A methionine at the very start of the target chain marks one edge of a largely helical site, where isoleucines and leucines lie among charged side chains. The target is the putative DNA-directed RNA polymerase delta subunit from Mycoplasmatota, or possibly one domain of it, and the design is a 94-residue minibinder.

Target sequence: METIISIAIDFLKKYKEATFDEIFIEIQKRLMPKWEKQLPNESAEQILVRKRGELYKLLTIDGSFTPLGDNLWSLRSDLL

Starting binder: SDIEDLMFAYLGYLLKGGGAPELFGMKPEEVVKLFVEEMKKEGMDMDELREIAEMVIEEMVRVKNLSEEQVKELREKAEKFLKEIEELFERESQ

Predicted structure:
């Protein structure tokens, strides 16, 4: 079962460092069909704004991620 | 709704010790209520929620490299949380 956080972790395990936008594009590719089904009364643009906000909150709350500056993110070293 | 993502985030929070009541700016009892509300929106029962929790735990173990001790702790905290949800869900389903 894929979640926003688990996709982000898998992505950063593979690419080591990525911008917020790069991480979000991968999550969007995998989860957009699910989001459209769950939010049938929202436009694609509205869904993406909502889900970008969720990704940012989850990156800061989960504790698996380290911000590197310059809009870059990585995993905490014990997960690499 | 986002039950899988919420479960993943909240169980991760509980595993870190859960010292702050501000996951998404919410108290623990507000998180329980949020889950019950999301269950009602999806037409979900407790059996389905417990299945989601098990799948989320398996995903957390996979991606966070959890030790056997951490997995045991995670499952204990998850069960306590699921019982709190069950109590509220059953009360509101009368």
């Amino acid at each position: 079962m894929e979640t926003i956080i688990s996709i982000a972790i898998d992505f950063l395990k593979k690419y080591k460092e990525a911008t917020f936008d790069e991480i979000f594009i991968e999550i969007q590719k995998r989860l957009m069909p699910k989001w459209e089904k769950q939010l049938p009364n929202e436009s694609a643009e509205q869904i993406l704004v909502r889900k970008r906000g969720e990704l940012y909150k989850l990156l800061t709350i989960d504790g698996s991620f380290t911000p590197l500056g310059d809009n870059l993110w990585s995993l905490r070293s014990d997960l690499l | 709704s986002d039950i899988e993502d919420l479960m993943f985030a909240y169980l991760g929070y509980l595993l870190k010790g859960g010292g702050a009541p501000e996951l998404f700016g919410m108290k623990p009892e507000e998180v329980v209520k949020l889950f019950v509300e999301e269950m009602k929106k999806e037409g979900m029962d407790m059996d389905e929620l417990r299945e989601i929790a098990e799948m989320v735990i398996e995903e957390m173990v996979r991606v966070k490299n959890l030790s056997e001790e951490q997995v045991k702790e995670l499952r204990e905290k998850a069960e306590k949380f699921l019982k709190e949800i069950e109590e509220l869900f059953e009360r509101e389903s009368q």

All structures and outcomes here are computed predictions, untested by experiment.

At the outset, the binder's first helix lies against the target's N-terminal residues, a binder loop covers target Ile61, and the third helix meets target Ser6, Ile9 and Asp10. Each step makes one or two swaps in the current lead, the best binder so far, and is judged against it.

## Step 1: positions 8 and 16

In the first helix, the swaps are phenylalanine 8 to isoleucine and lysine 16 to arginine. Phe8 rests on target Thr3, Ile5 and Ser6, while Lys16 hydrogen-bonds to the backbone of target Ile61 and Asp62. Predicted binding is stronger, and both swaps carry forward. Ile8 trades target Ser6 for Leu58, and Arg16 keeps the backbone bonds while settling against Asp62. Better packing at either position could account for the gain.

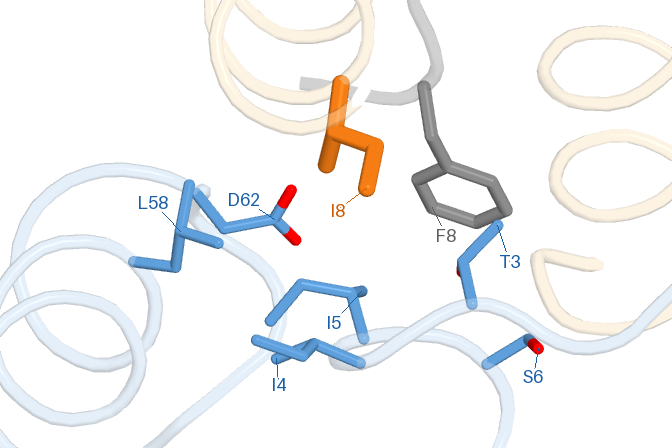
Phenylalanine 8 to isoleucine, with the old side chain gray, the new one orange, and target residues including Thr3, Ile5 and Leu58 blue. Dashes in these pictures mark polar contacts in a single prediction; the text follows the consensus of the predictions, so the two can differ.

## Step 2: position 59

Swapping glutamate 59 to glycine removes a third-helix side chain that lies against target Met1, Glu2 and Thr3 and hydrogen-bonds to Ser6. The variant is far inferior by the score, and no reliable pose emerges. Lost contacts and a more flexible helix may both contribute.

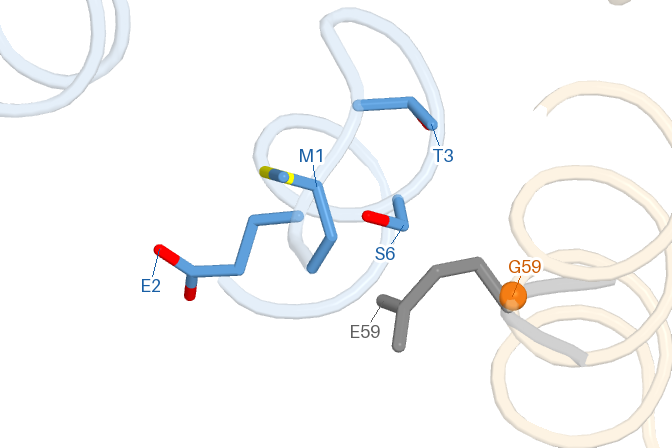
Glutamate 59 to glycine, overlaid on the earlier pose beside target Met1, Glu2, Thr3 and Ser6.

## Step 3: position 16

Arginine 16 to tryptophan replaces the binder's link to the backbone of target Ile61 and Asp62. Predicted binding is about the same, so arginine stays. The binder adopts a different pose, with Trp16 against target Thr60, Pro67 and Trp73 and a bond between its backbone and that of target Asn71. These contacts may offset those it leaves.

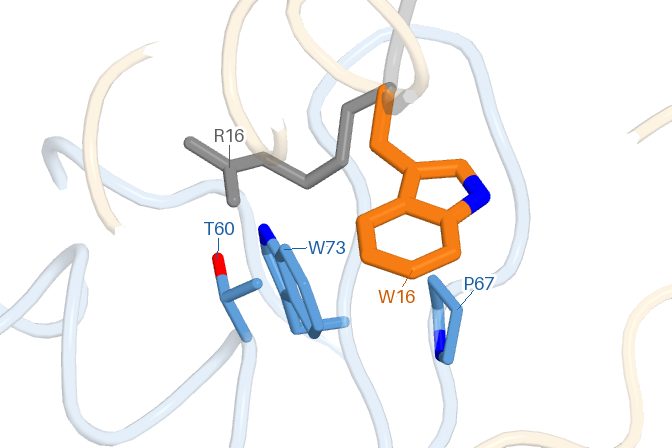
Arginine 16 to tryptophan near target Thr60, Pro67 and Trp73, with the old binder overlaid on the new pose.

## Step 4: position 59

Glutamate 59 to alanine leaves only a methyl group facing the target's first three residues and Ser6. This is expected to be a much weaker binder, and its placement is uncertain. Since alanine suits helices, the missing glutamate explains step 2 more plausibly than glycine's flexibility does.

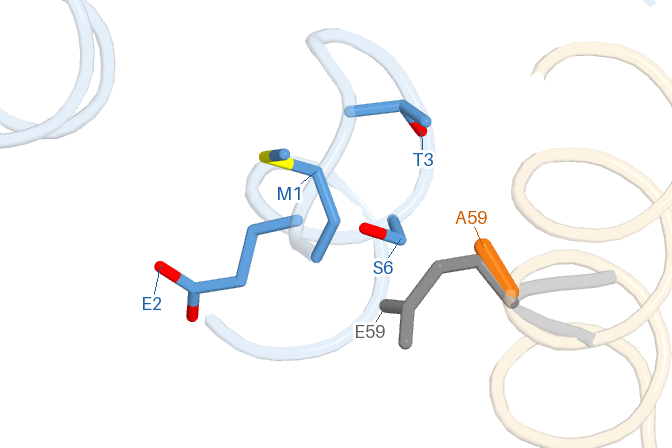
Glutamate 59 to alanine, superposed on the earlier pose near target Met1 and Ser6.

## Step 5: positions 4 and 59

Two charges reverse: glutamate 4 to arginine and glutamate 59 to lysine. Glu4 forms a salt bridge with target Lys34, and Glu59 bonds to target Ser6. Predicted binding is far weaker, with no dependable pose. Either new positive charge could be unwelcome, and this step cannot separate them.

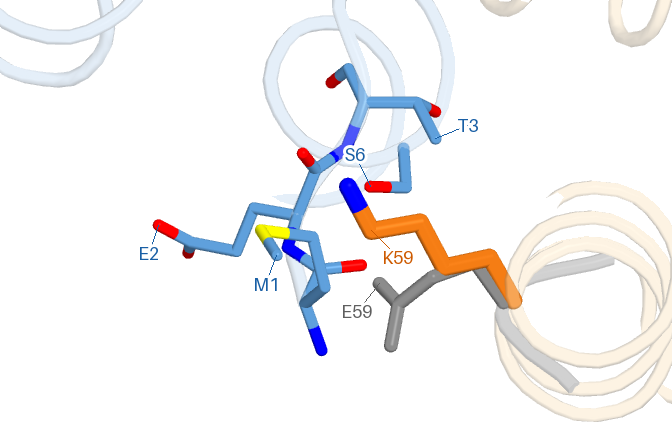
Glutamate 59 to lysine, placed on the earlier pose by target Met1, Glu2, Thr3 and Ser6.

## Step 6: position 59

Glutamate 59 to lysine now comes alone, again replacing the contacts with the target's N-terminus and Ser6. By the score it is far inferior, and the binder cannot be placed reliably. This swap thus suffices for a loss like that in step 5, perhaps because lysine cannot accept hydrogen bonds as glutamate does.

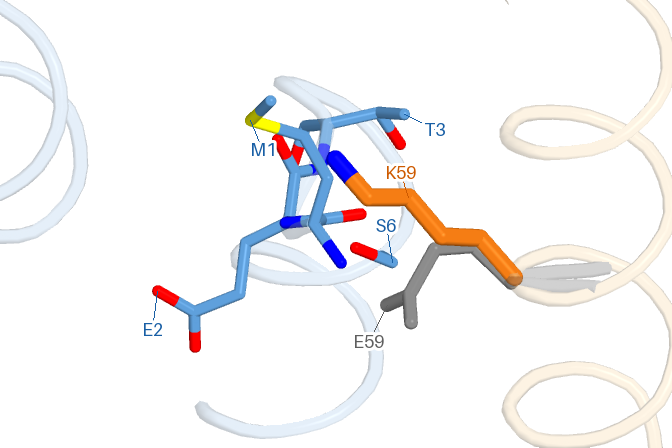
The single swap of glutamate 59 to lysine, overlaid on the earlier pose near target Met1 and Ser6.

## Step 7: positions 56 and 59

Valine 56 to alanine and glutamate 59 to aspartate shorten two third-helix residues. Val56 only grazes target Thr3, whereas Glu59 reaches from target Met1 to Ser6. A much weaker binder is expected. Ala56 brushes Met1, and Asp59 makes only faint contact with Met1 and Ser6, without the hydrogen bond. Reach therefore seems to matter as well as charge, although Ala56 may share responsibility.

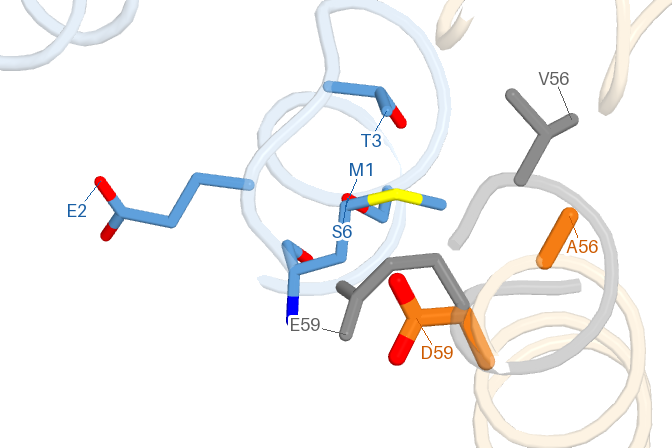
Glutamate 59 to aspartate and valine 56 to alanine, with target Met1, Glu2, Thr3 and Ser6.

## Step 8: position 8

Isoleucine 8 to tyrosine alters the residue nestled among target Thr3, Ile5 and Leu58. Predicted binding is much weaker. Tyr8 keeps the first two contacts but misses Leu58, as the original phenylalanine does, suggesting that a branched aliphatic group fits better than a ring.

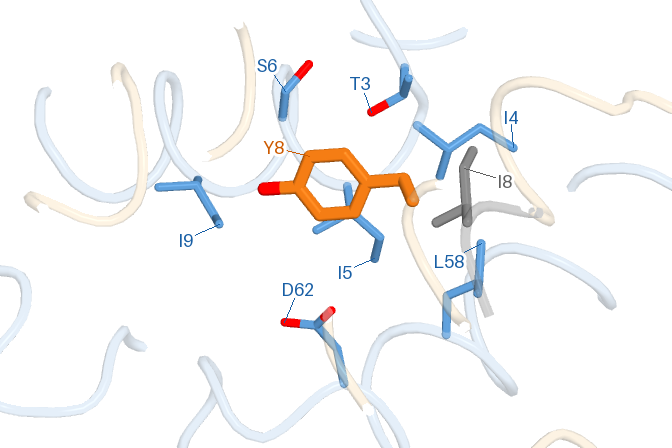
Isoleucine 8 to tyrosine among target residues including Thr3, Ile5 and Leu58.

## Step 9: positions 16 and 63

This step pairs arginine 16 to aspartate with valine 63 to arginine. Arg16 bonds to the target backbone at Ile61 and Asp62; Val63 sits on target Ser6 and Ile9, its backbone bonded to Lys13. The pair is far inferior by the score and yields no trustworthy pose. Aspartate cannot donate arginine's hydrogen bonds, and a long charged residue may suit the Ile9 surface poorly, so either could be responsible.

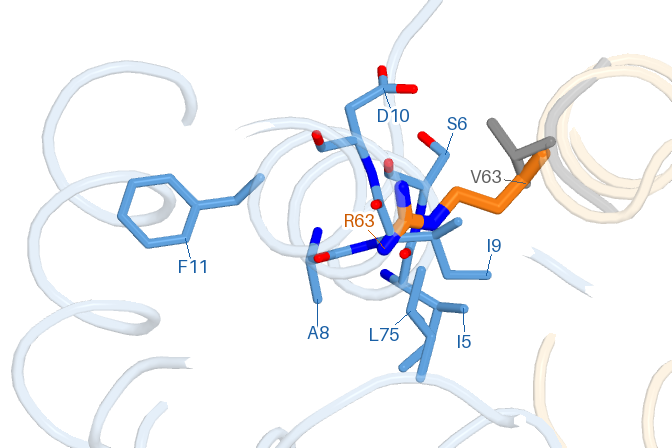
Valine 63 to arginine, superposed on the earlier pose near target Ser6, Ile9 and Asp10.

## Step 10: positions 9 and 64

Alanine 9 to tyrosine accompanies lysine 64 to glycine. Ala9 skims target Leu58 and Ile61, while Lys64, in a loop, leans on target Ile9 and pairs with Asp62. The result is expected to be a far weaker binder, and its pose is unresolved. Crowding by tyrosine and loss of the salt bridge are both plausible causes.

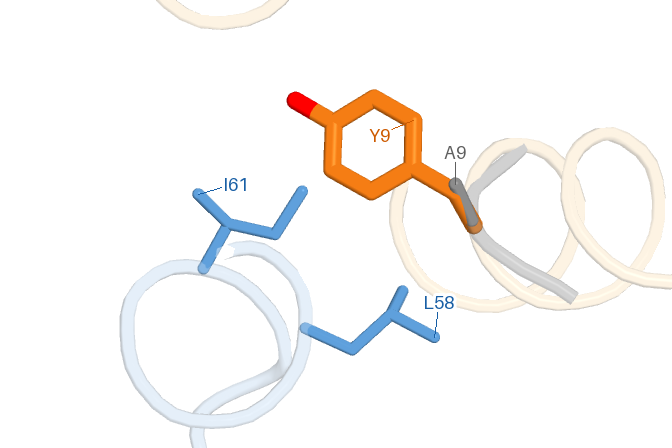
Alanine 9 to tyrosine, overlaid on the earlier pose beside target Leu58 and Ile61.

## Step 11: positions 2 and 9

The swaps are aspartate 2 to glutamine and alanine 9 to isoleucine, both in the first helix. Asp2 pairs with target Arg50 near the like-charged Glu54, and Ala9 lightly meets target Leu58 and Ile61. Predicted binding is far weaker. Gln2 scarcely reaches Glu54, binder Ile9 presses on target Lys57 and Leu58, and the pose shifts, separating binder Leu23 from target Ile61. The added bulk may act as a wedge, though the salt bridge is also lost.

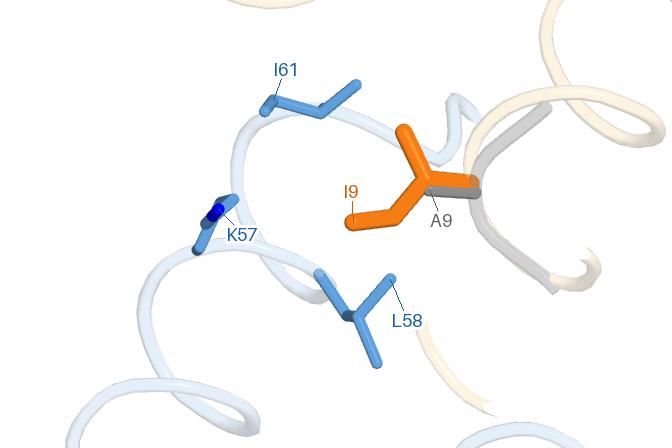
Alanine 9 to isoleucine with target Lys57, Leu58 and Ile61.

## Step 12: position 4

Glutamate 4 to alanine removes the first-helix salt bridge to target Lys34. The variant is superior by the score and becomes the current lead. Ala4 rests on target Met1, and binder Asp2 leaves target Arg50 and Glu54 for Lys34 and Gln38. Binder Asp5 exchanges its bridge to target Lys51 for a bond to the Ile4 backbone. The smaller residue seems to let the helix settle differently while Lys34 keeps a partner.

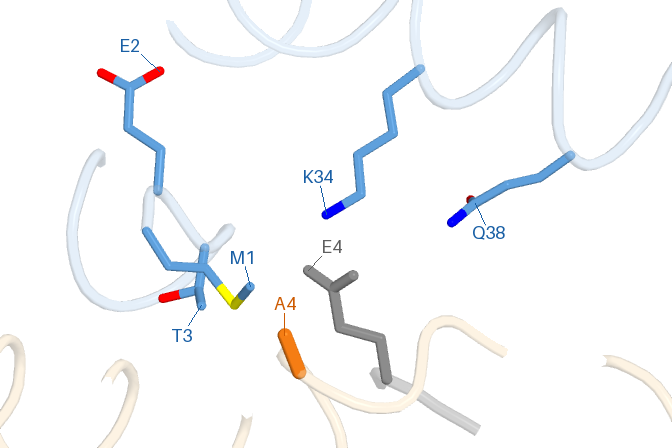
Glutamate 4 to alanine near target Met1, Lys34 and Gln38.

## Step 13: positions 5 and 65

Aspartate 5 to asparagine comes with asparagine 65 to glutamate. Asp5 touches target Ile4 and bonds to its backbone, while Asn65, in a loop, hydrogen-bonds to target Lys13. By the score, the variant is far inferior. Yet Asn5 keeps its contacts and adds target Leu58, and Glu65 forms a salt bridge with Lys13. These contacts do not explain the loss, which may reflect binder Asp2 and Ala4 losing their partners from step 12.

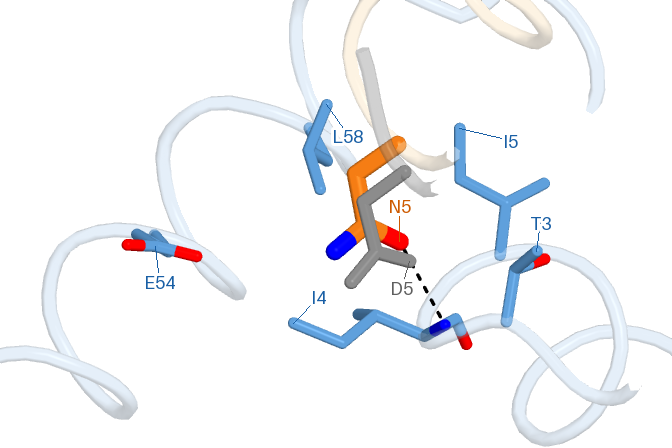
Aspartate 5 to asparagine beside target Ile4, Glu54 and Leu58.

## Step 14: positions 1 and 2

At the binder's N-terminus, the swaps are serine 1 to alanine and aspartate 2 to glutamate. Ser1 grazes target Glu54, and Asp2 engages target Lys34 and Gln38. Predicted binding is much weaker. Ala1 still grazes Glu54, Glu2 keeps only the Lys34 bridge, and binder Asn65 gains a bond to the backbone of target Asp78. Such modest changes leave the size of the loss unexplained.

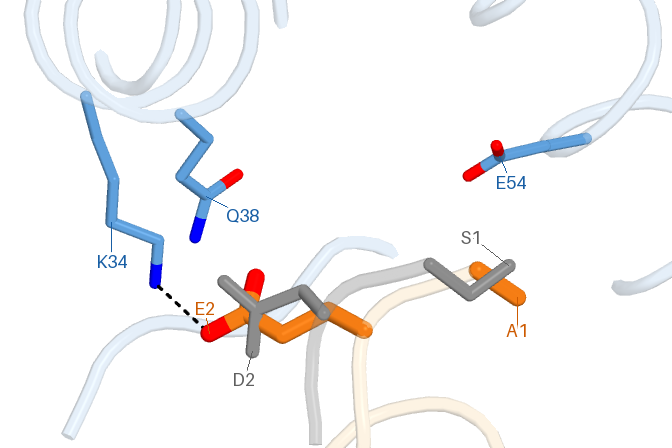
Aspartate 2 to glutamate and serine 1 to alanine, with target Lys34, Gln38 and Glu54.

## Step 15: positions 23 and 63

Leucine 23 to phenylalanine and valine 63 to methionine enlarge two hydrophobic residues. Leu23 covers target Ile61 from a loop, and Val63 contacts target Ser6, Ile9 and Lys13. This design is expected to be a stronger binder and becomes the current lead. Both residues keep their partners, while binder Asp5 gains hydrogen bonds to target Thr3 and the Ile5 backbone, and some contacts of binder Asp2, Ala4 and Arg16 lapse. Fuller hydrophobic coverage may help, but neither swap can be credited alone.

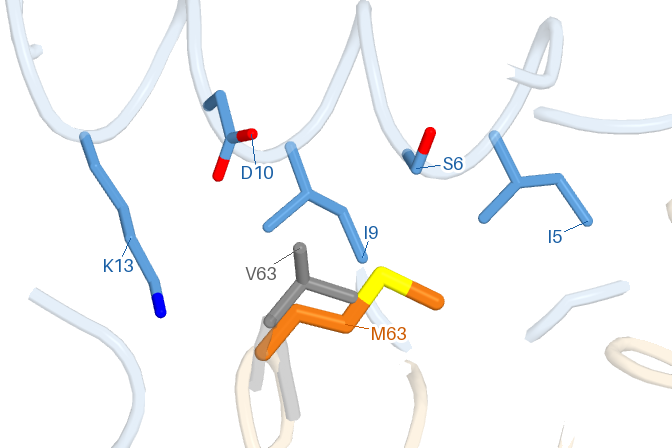
Valine 63 to methionine near target Ser6, Ile9 and Lys13.

## Step 16: positions 63 and 64

Methionine 63 to valine is combined with lysine 64 to tyrosine. Met63 lies on target Ser6 and Ile9, while Lys64 pairs with target Asp62 and hydrogen-bonds to target Ser64. Predicted binding is essentially unchanged, and the current lead stands. Val63 keeps methionine's partners; Tyr64 retains the Ser64 bond and spreads across target Ile9, Leu79 and Leu80. That packing may compensate for the lost salt bridge.

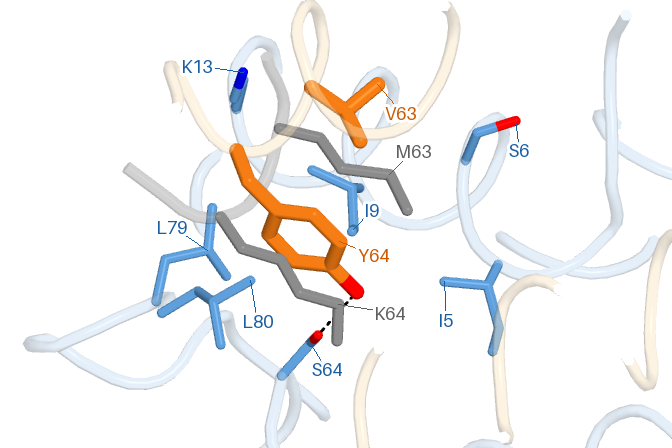
Lysine 64 to tyrosine and methionine 63 to valine, with target Ile9, Ser64, Leu79 and Leu80.

## Step 17: positions 1 and 5

Serine 1 to glycine joins aspartate 5 to leucine. Ser1 hardly contacts target Lys34 and Gln38, whereas Asp5 lies against target Leu58 and bonds to Thr3 and the backbone of Ile4 and Ile5. The variant is far inferior by the score, with no credible pose. Leucine's inability to make those bonds is a likely cause, although glycine may contribute.

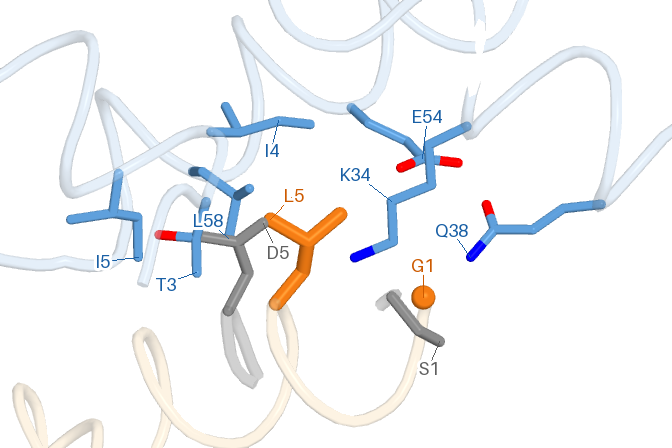
Aspartate 5 to leucine and serine 1 to glycine, overlaid on the earlier pose near target Thr3, Ile4, Ile5 and Gln38.

## The resulting design

The best design is that of step 15, which differs from the start by Ala4, Ile8, Arg16, Phe23 and Met63. It is far superior to the starting binder by the score, and its interface is predicted with confidence.

Final binder: SDIADLMIAYLGYLLRGGGAPEFFGMKPEEVVKLFVEEMKKEGMDMDELREIAEMVIEEMVRMKNLSEEQVKELREKAEKFLKEIEELFERESQ

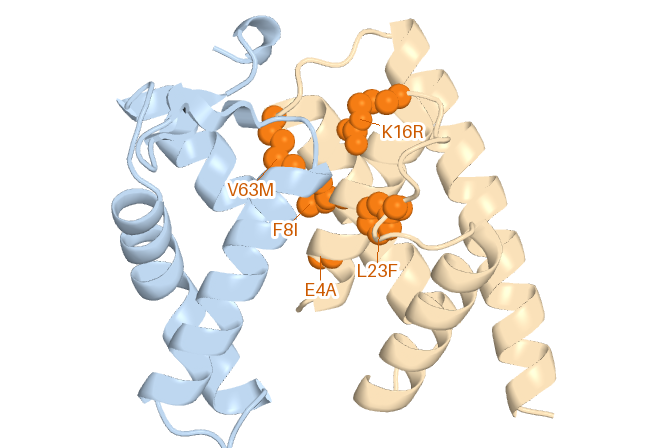
The final complex, with the target pale blue, the binder pale orange and side chains that differ from the start as orange spheres.

The predictions favor two binder carboxylates at the target's N-terminal end: Asp5, bonded to target Thr3 and the backbone of Ile4 and Ile5, and Glu59, which in the final complex bonds to the backbone of target Met1. The evidence is firmest for Glu59, where every replacement tried, alone or paired, gives much weaker predicted binding.

Hydrophobic contact is favored from binder Ile8 on target Thr3 and Ile5, binder Phe23 and Phe24 on target Ile61, and methionine or perhaps valine at 63 on target Ile9. Among the binder's basic residues, Arg16 meets the target backbone, while Arg62 and Lys64 pair with target Asp10 and Asp62, although variants with aromatics at 16 or 64 fare about equally well.

The predictions also prefer alanine to glutamate at binder position 4 and argue against tyrosine at 8. Less certainly, because those swaps come in pairs, they favor keeping aspartate at 2 and 5 and avoiding bulk at 9, an acid at 16 and arginine at 63.